The target was the Toprim domain of RecR, a recombination protein from Pseudomonas aeruginosa. The site in question was a patch of helical surface with loops on either side, and the binder was a 63-residue minibinder with two helices.

Target sequence: SLLCVVEGPLDVFAVEQTGYRGRYFVLKGHLSPLDGLGPEAIGIPELEARIRDGAFSEVILATNPTVEGEATAHYIAQLLAGRGLTLSRIAHGVP

Starting binder: MPTPRAAILPRNFLKKFLSLANEFKAFKAAVAGADGGVRDRLVKAKKRELRGEFKVAVEVLLQ

The predicted pose of the binder on its target:
Amino acid sequence: SLLCVVEGPLDVFAVEQTGYRGRYFVLKGHLSPLDGLGPEAIGIPELEARIRDGAFSEVILATNPTVEGEATAHYIAQLLAGRGLTLSRIAHGVP
Amino acid sequence: MPTPRAAILPRNFLKKFLSLANEFKAFKAAVAGADGGVRDRLVKAKKRELRGEFKVAVEVLLQ
């Protein structure tokens, strides 16, 4: 099954408009070192636990197409590398 | 397929992330006693500088 990772709740709506009908993990924002938002602050440990406890075959990194969103996607991709998951990166637009 | 070099970088990225966060925190502490207007301008300029470094670090990781 598929898990789609987004930065916030409103991004779920945007991704659903592409036709995606899988599961979501909603972060609490994006990585921002200057705003004090590290991996724990945005819920990355919880994401890791959800993946450990779930039976997902693919994780879709759908954070925003910003420097922070790309950094967040890259961090998560590196964290999850080597776990037998297919990792995909998509950027969603605002309608 | 992603290159093996991209898989090597999670520790390096986290180190850079923490380095930038710690540097900004230390800078804010160092200028805390300055006049409010001067302090705010110094903090804003430093934030811009470090955000530029973060942007470059992310761009390198994505290549």

One side of the site ran from target L31 to P39 and was rich in leucine and proline. The other ran from V67 to R83 and mixed hydrophobic residues such as Y75 and L79 with polar ones such as E68, H74 and Q78. All structures and binding outcomes here came from computational prediction, and none was measured. The starting binder had no reliably predicted position on the target.

Round 1 made two binder edits, F13->V in helix 1 and F54->L in helix 2. Predicted affinity stayed as poor as at the start. Both traded an aromatic ring for a smaller aliphatic side chain, but neither the old nor the new binder was placed firmly enough to compare contacts.

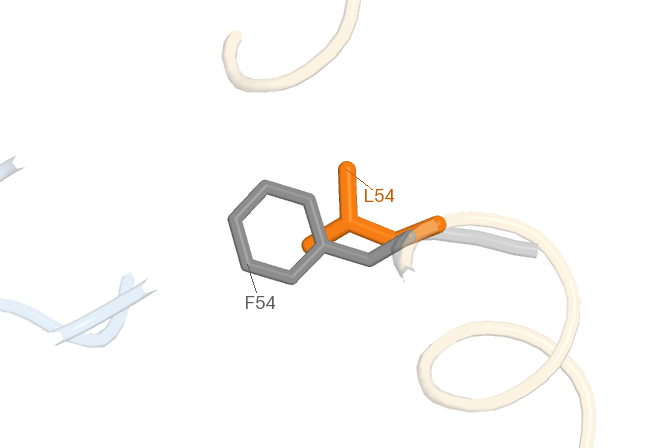
F54->L, with the old binder laid onto the new pose, the old side chain gray and the new one orange; target residues, blue in these close-ups, are too distant to appear here. Dashes in these pictures mark polar contacts in a single prediction; a bond that most other predictions lack is treated as absent in the text.

Round 2 tried F54->V alone, and predicted affinity was no better. Valine kept the position hydrophobic while shortening its reach, and the binder's placement remained uncertain.

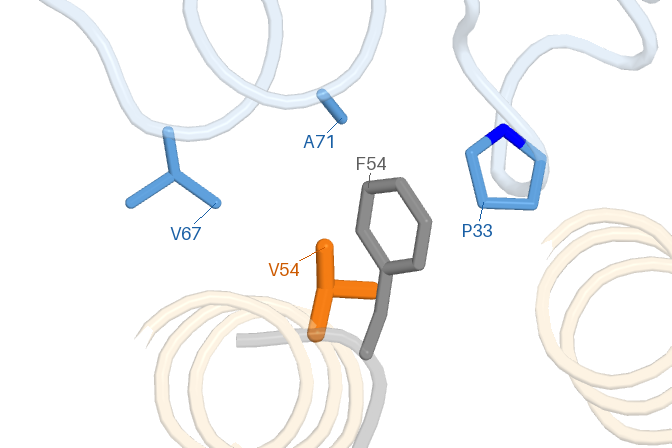
Binder F54->V beside target P33, V67 and A71.

Round 3 combined F54->I with L61->S, both in helix 2, and left predicted affinity equally low. A branched aliphatic residue at one position and a small polar one near the C-terminus produced no dependable interface.

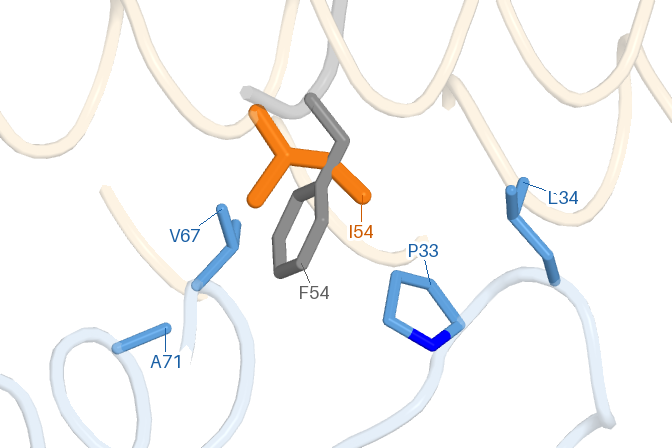
Binder F54->I with target P33, L34, V67 and A71.

In round 4, L61->Q and L62->Y made no difference to the poor predicted affinity. The end of helix 2 gained two side chains capable of hydrogen bonding, but no partners could be assigned to them with any certainty.

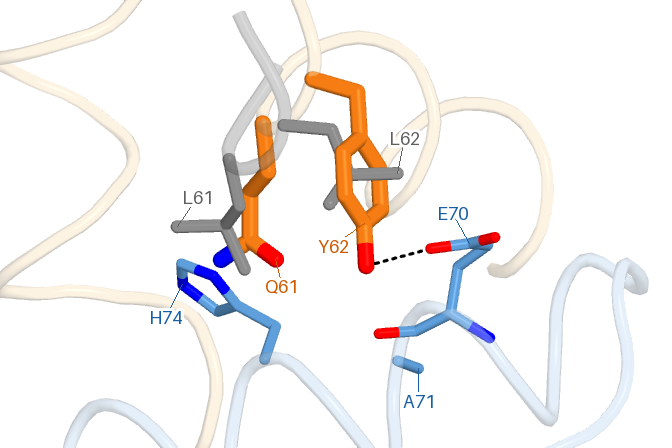
Binder L61->Q and L62->Y near target E70, A71 and H74.

Round 5 paired A21->K in helix 1 with F54->H in helix 2. Predicted affinity was as weak as before. Each helix became more polar, and the binding mode stayed unresolved.

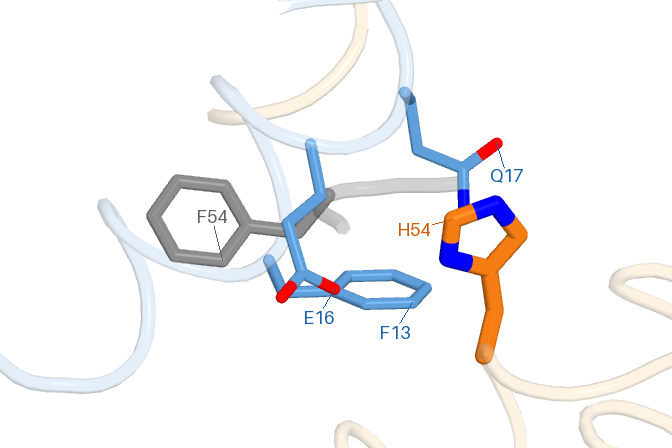
Binder F54->H with target F13, E16 and Q17, the old binder laid onto the new pose.

Round 6 tested I8->S, with about the same predicted affinity as the start. This took a hydrophobic side chain off helix 1, though without a trustworthy complex it said little about that residue's role.

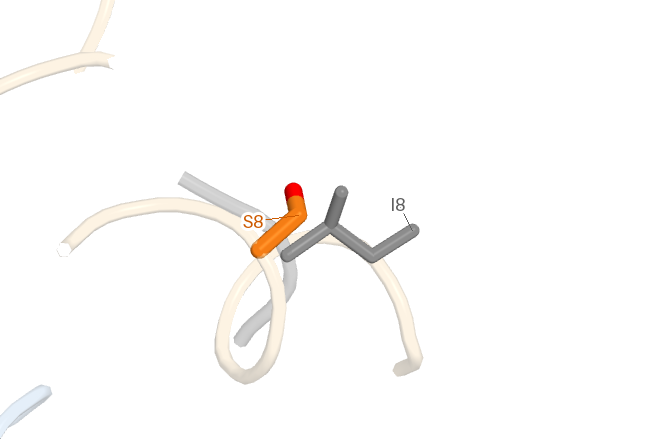
Binder I8->S, with no target residue near enough to draw.

Round 7 brought F17->S in helix 1 and V58->W in helix 2, and predicted affinity remained poor. Removing a ring from one helix and adding a larger one to the other did not settle the binder on the target.

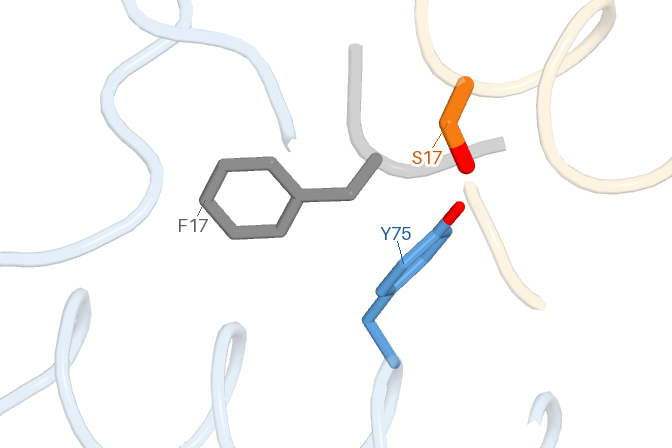
Binder F17->S and target Y75, with the old binder overlaid on the new pose.

The edit in round 8 was F13->I, which did not lift predicted affinity. Isoleucine offered one more carbon than the valine tried there earlier, and the placement was still ambiguous.

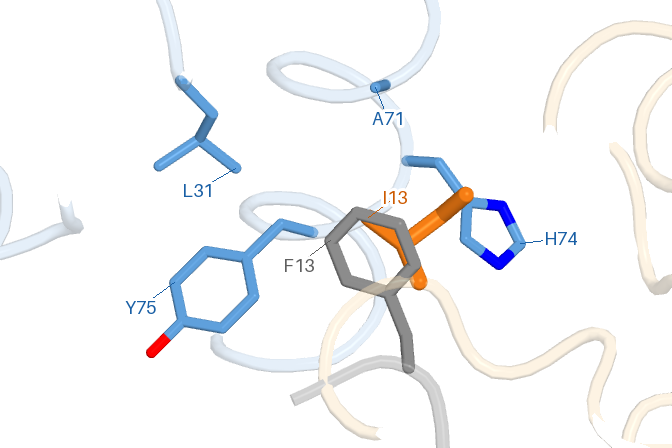
Binder F13->I among target L31, A71, H74 and Y75.

Round 9 took V58->W by itself. Predicted affinity was just as low, so even with binder F17 intact, the broad tryptophan ring was not enough to establish an interface.

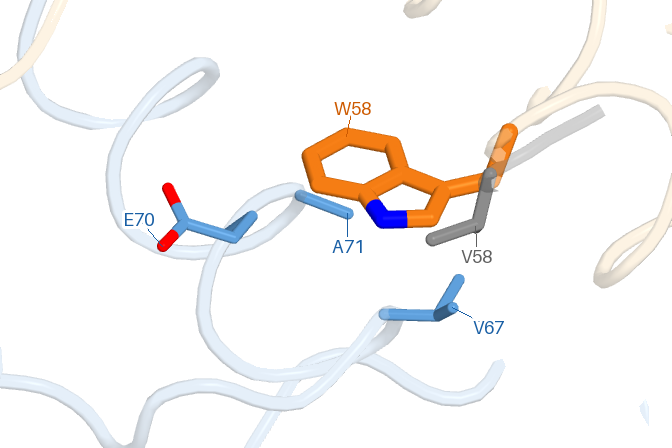
Binder V58->W with target V67, E70 and A71, the old binder superimposed on the new pose.

Round 10 joined A21->R in helix 1 to L50->Y in helix 2, with no improvement in predicted affinity. The long cationic side chain and the new ring yielded no contacts worth trusting, and the starting sequence was still the best design so far.

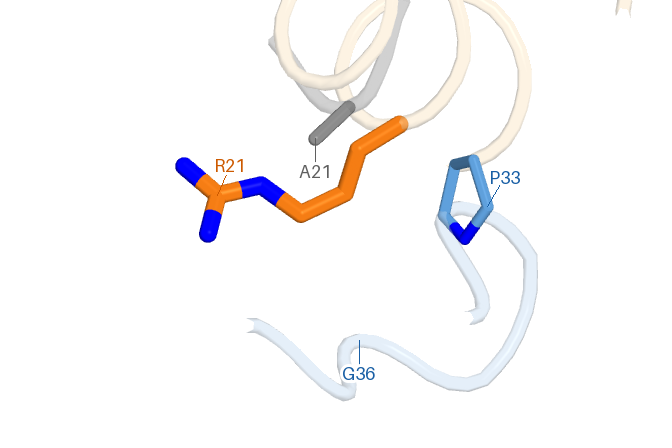
Binder A21->R next to target P33 and G36.

Round 11 combined P10->L in helix 1 with L50->Y. Predicted affinity was far higher, and both edits were carried forward. The binder now adopted a well-defined pose, in which its L10 lay against target Y75, Q78 and L79 and its Y50 rested on target L34.

Proline lacks the backbone NH needed for helical hydrogen bonding, so leucine plausibly steadied helix 1 while also covering a hydrophobic patch. L50->Y had not been enough in round 10, which pointed toward position 10. However, A21->R could have masked a benefit there, and neither edit was tested alone.

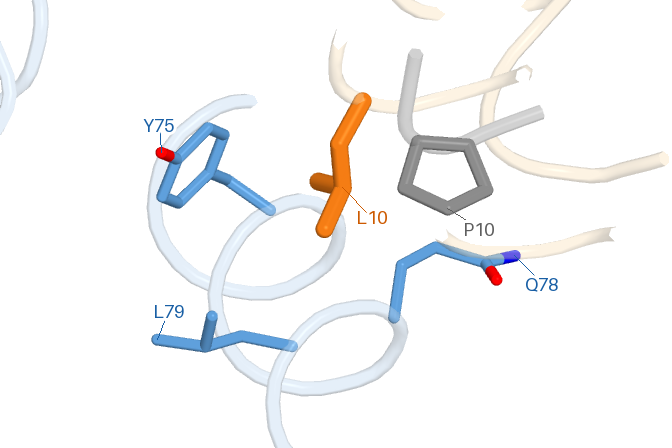
Binder P10->L with target Y75, Q78 and L79.

Round 12 applied L10->I and L61->S to the new best design so far. Predicted affinity came out far lower, and the pair was dropped. Binder L10 had covered target Y75, Q78 and L79, while L61 had leaned on target H74 and Y75 and made a backbone hydrogen bond to Q78. Afterward, the binder could no longer be placed reliably. Serine probably gave up too much nonpolar surface, and beta-branched isoleucine may have suited the helix less well, but this round could not separate the two.

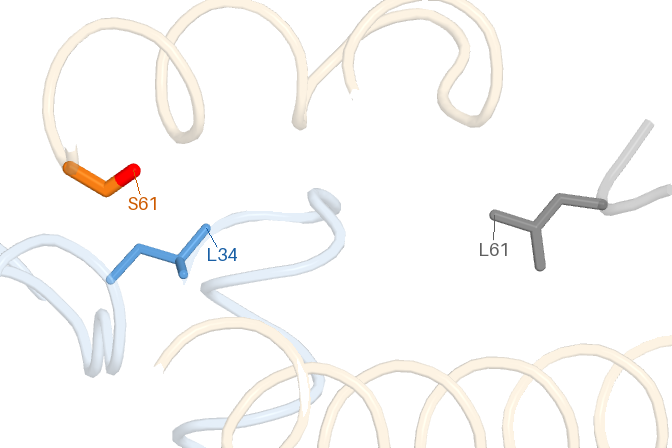
Binder L61->S and target L34, with the old binder laid onto the new pose.

Round 13 made the edit P2->M in the binder's N-terminal loop. Predicted affinity was essentially unchanged, and the edit was not kept. Methionine touched target L79 just as proline had, and a new contact between binder V58 and target E70 brought no evident benefit. In a loop, this proline presumably had no helix to disturb.

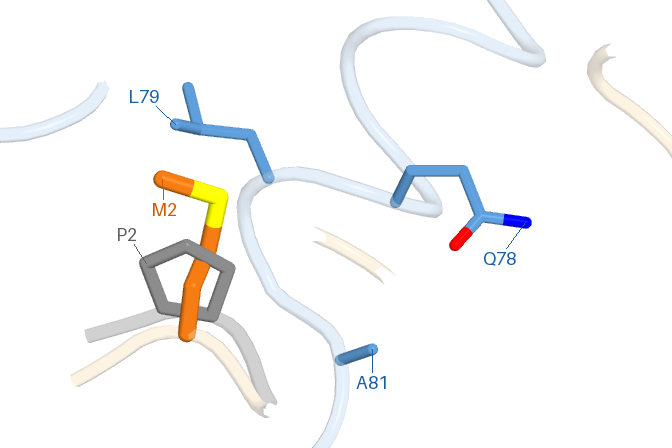
Binder P2->M alongside target Q78, L79 and A81.

In round 14, A6->S in helix 1 gave slightly higher predicted affinity and joined the best design so far. Alanine had simply rested against target Q78, whereas serine kept that contact and added a hydrogen bond to it. A small hydroxyl suits a glutamine amide, which may explain the modest gain. Binder V58 also met target E70, although that contact had appeared in round 13 to no clear effect.

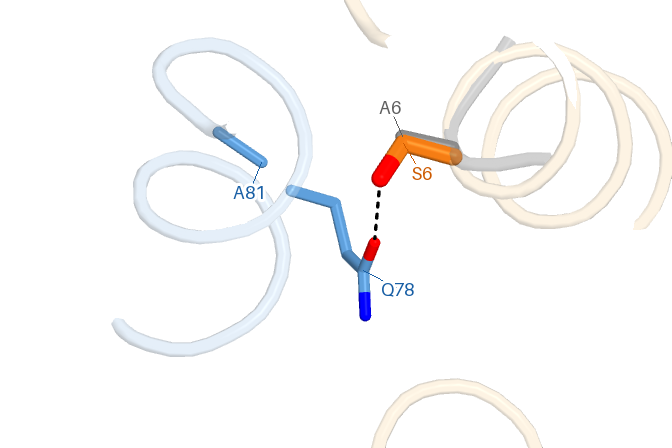
Binder A6->S with target Q78 and A81.

Round 15 introduced A21->W in helix 1 and K47->Y in helix 2. The result was far lower predicted affinity, so neither was retained. Binder A21 had sat against target P33 and K47 against target L34, but with the two aromatics the defined pose disappeared. Tryptophan may have been too large for a space that a methyl group had filled, or tyrosine may have fitted less easily than flexible lysine. Either or both could have crowded this side of the site.

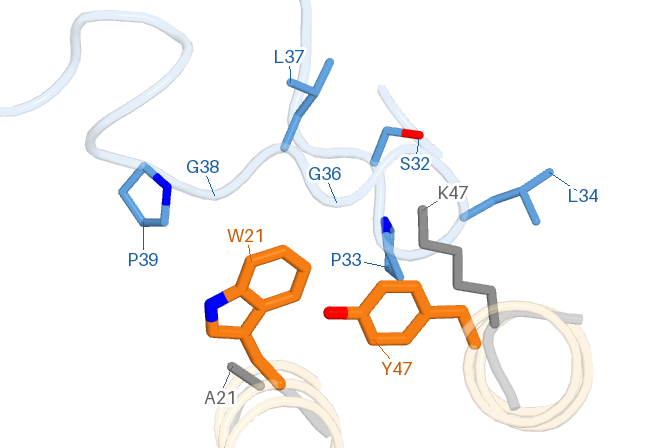
Binder A21->W and K47->Y around target S32, P33, L34 and G36 to P39, with the old binder overlaid on the new pose.

Round 16 edited both ends of the binder, with M1->S in the opening loop and L62->A in helix 2. Predicted affinity was much higher, making this the best design so far. The contacts did not explain a gain that large: serine, like methionine, only grazed target A81 and R83, and alanine met target H74 as leucine had. Less bulk beside H74 might have let helix 2 sit more comfortably, but the credit belonged to the pair.

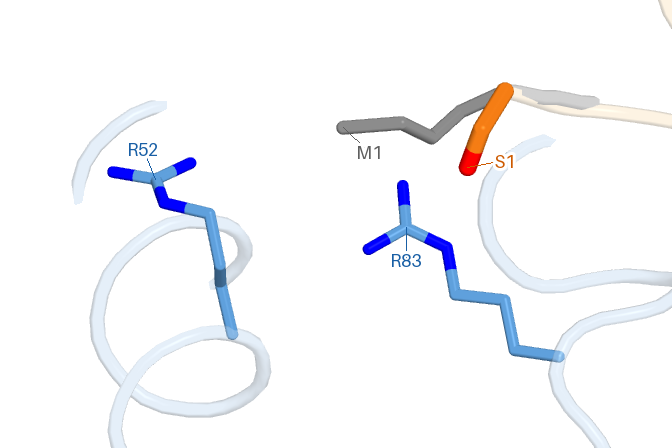
Binder M1->S with target R52 and R83.

Round 17 tried L10->I together with the reversal A62->L. Predicted affinity was lower, and the binder kept L10 and A62. Isoleucine still reached target Y75, Q78 and L79, leucine still met target H74, and binder P2 picked up a contact with target L79, so lost partners were not the explanation. The drop fitted a preference for a small residue at 62, for leucine's shape at 10, or both. Since the pose survived I10 here, L61->S looked the likelier cause of the collapse in round 12, though the backgrounds differed.

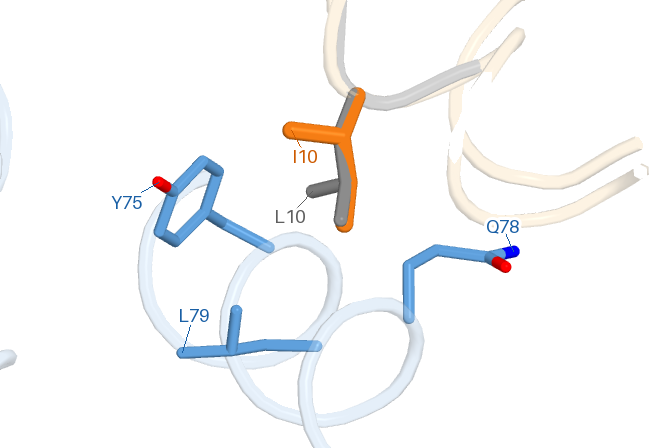
Binder L10->I beside target Y75, Q78 and L79.

Round 18 made two edits in helix 1, S6->A and L18->Y, and predicted affinity held about level. Neither was adopted. Alanine stayed against target Q78 but lost the hydrogen bond. Binder L18 had had no consistent partner, tyrosine merely brushed target G38 and P39, and binder P2 again touched target L79. Either small gains offset a small loss, or the hydrogen bond was worth little, and both readings agreed with its slight effect in round 14.

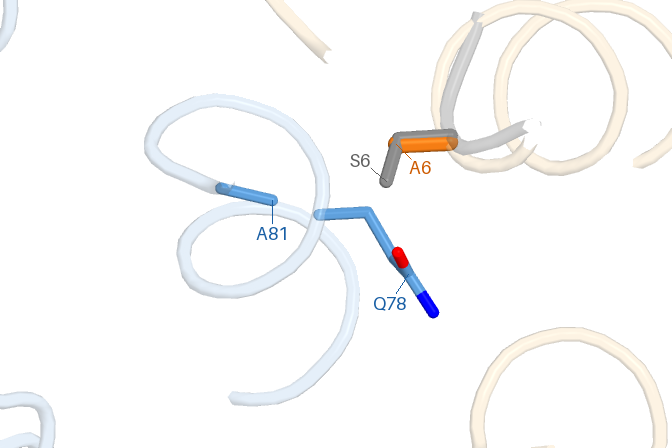
Binder S6->A near target Q78 and A81.

Round 19 combined T3->Y in the N-terminal loop with F17->Y in helix 1. Predicted affinity fell a long way, and both were discarded. Binder T3 had touched target A81, and tyrosine extended that to G82. Binder F17 had nestled among target L31, S32, P33, L37 and G38. Y17 hydrogen bonded to the backbone of S32, L37 and G38, but lost the packing against L31 and L37, while binder L10 came away from target L79.

One reading was that accommodating the hydroxyl shifted the ring and its helix, costing more in hydrophobic contact than the hydrogen bonds returned. A polar group has to shed water to enter an interface, so new bonds are not automatically a gain. T3->Y could also have contributed to the loss.

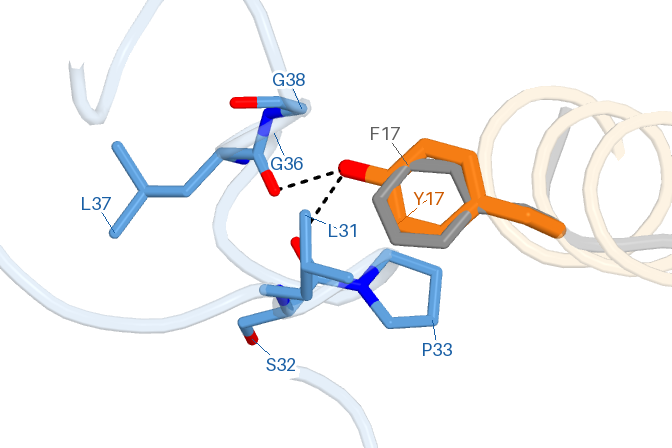
Binder F17->Y with target L31, S32, P33, G36, L37 and G38.

The best design overall was the one from round 16. It carried M1->S, A6->S, P10->L, L50->Y and L62->A, and had a confidently modelled interface and far higher predicted affinity than the start.

Final binder: SPTPRSAILLRNFLKKFLSLANEFKAFKAAVAGADGGVRDRLVKAKKREYRGEFKVAVEVLAQ

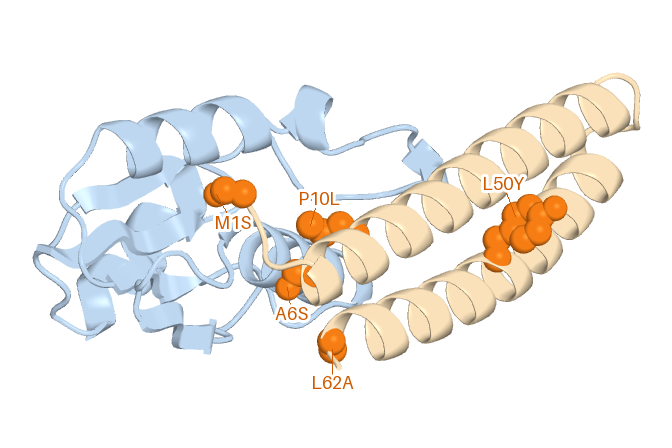
The whole final complex, with the target pale blue, the binder pale orange and the side chains that differ from the start as orange spheres.

Taken together, the predictions favored two helices laying mostly hydrophobic side chains across both halves of the site. Target Y75 was surrounded by binder L10, F13, L14 and L61, with leucine the favored choice at 10 and 61. Binder F17 filled the stretch from target L31 to G38, binder L20 and A21 covered target P33, and binder F24, K47, Y50 and R51 gathered around target L34. Binder F54 bridged the halves by touching target P33, V67, E68 and A71, with binder K55 and V58 continuing along the target helix. Many of these roles rested on the modelled structure alone, and the edits at 13, 54 and 58 came before there was a pose to disturb, so they did not show that those positions were tolerant.

Polar contacts were a smaller part of the interface. Binder R51 formed a salt bridge with target E68, and a serine at 6 hydrogen bonded to target Q78 for a slight predicted gain. Small residues at binder positions 1 and 62 were strongly favored as a pair.

The predictions argued against proline at 10, serine at 61, bulky aromatics at 21 and 47 together, tyrosines at 3 and 17 together, and isoleucine at 10 combined with leucine at 62. Each of those warnings came from paired edits. The favored pattern was an uninterrupted first helix, nonpolar side chains fitted closely around target P33, L34 and Y75, and hydrogen bonds only where they left that packing intact.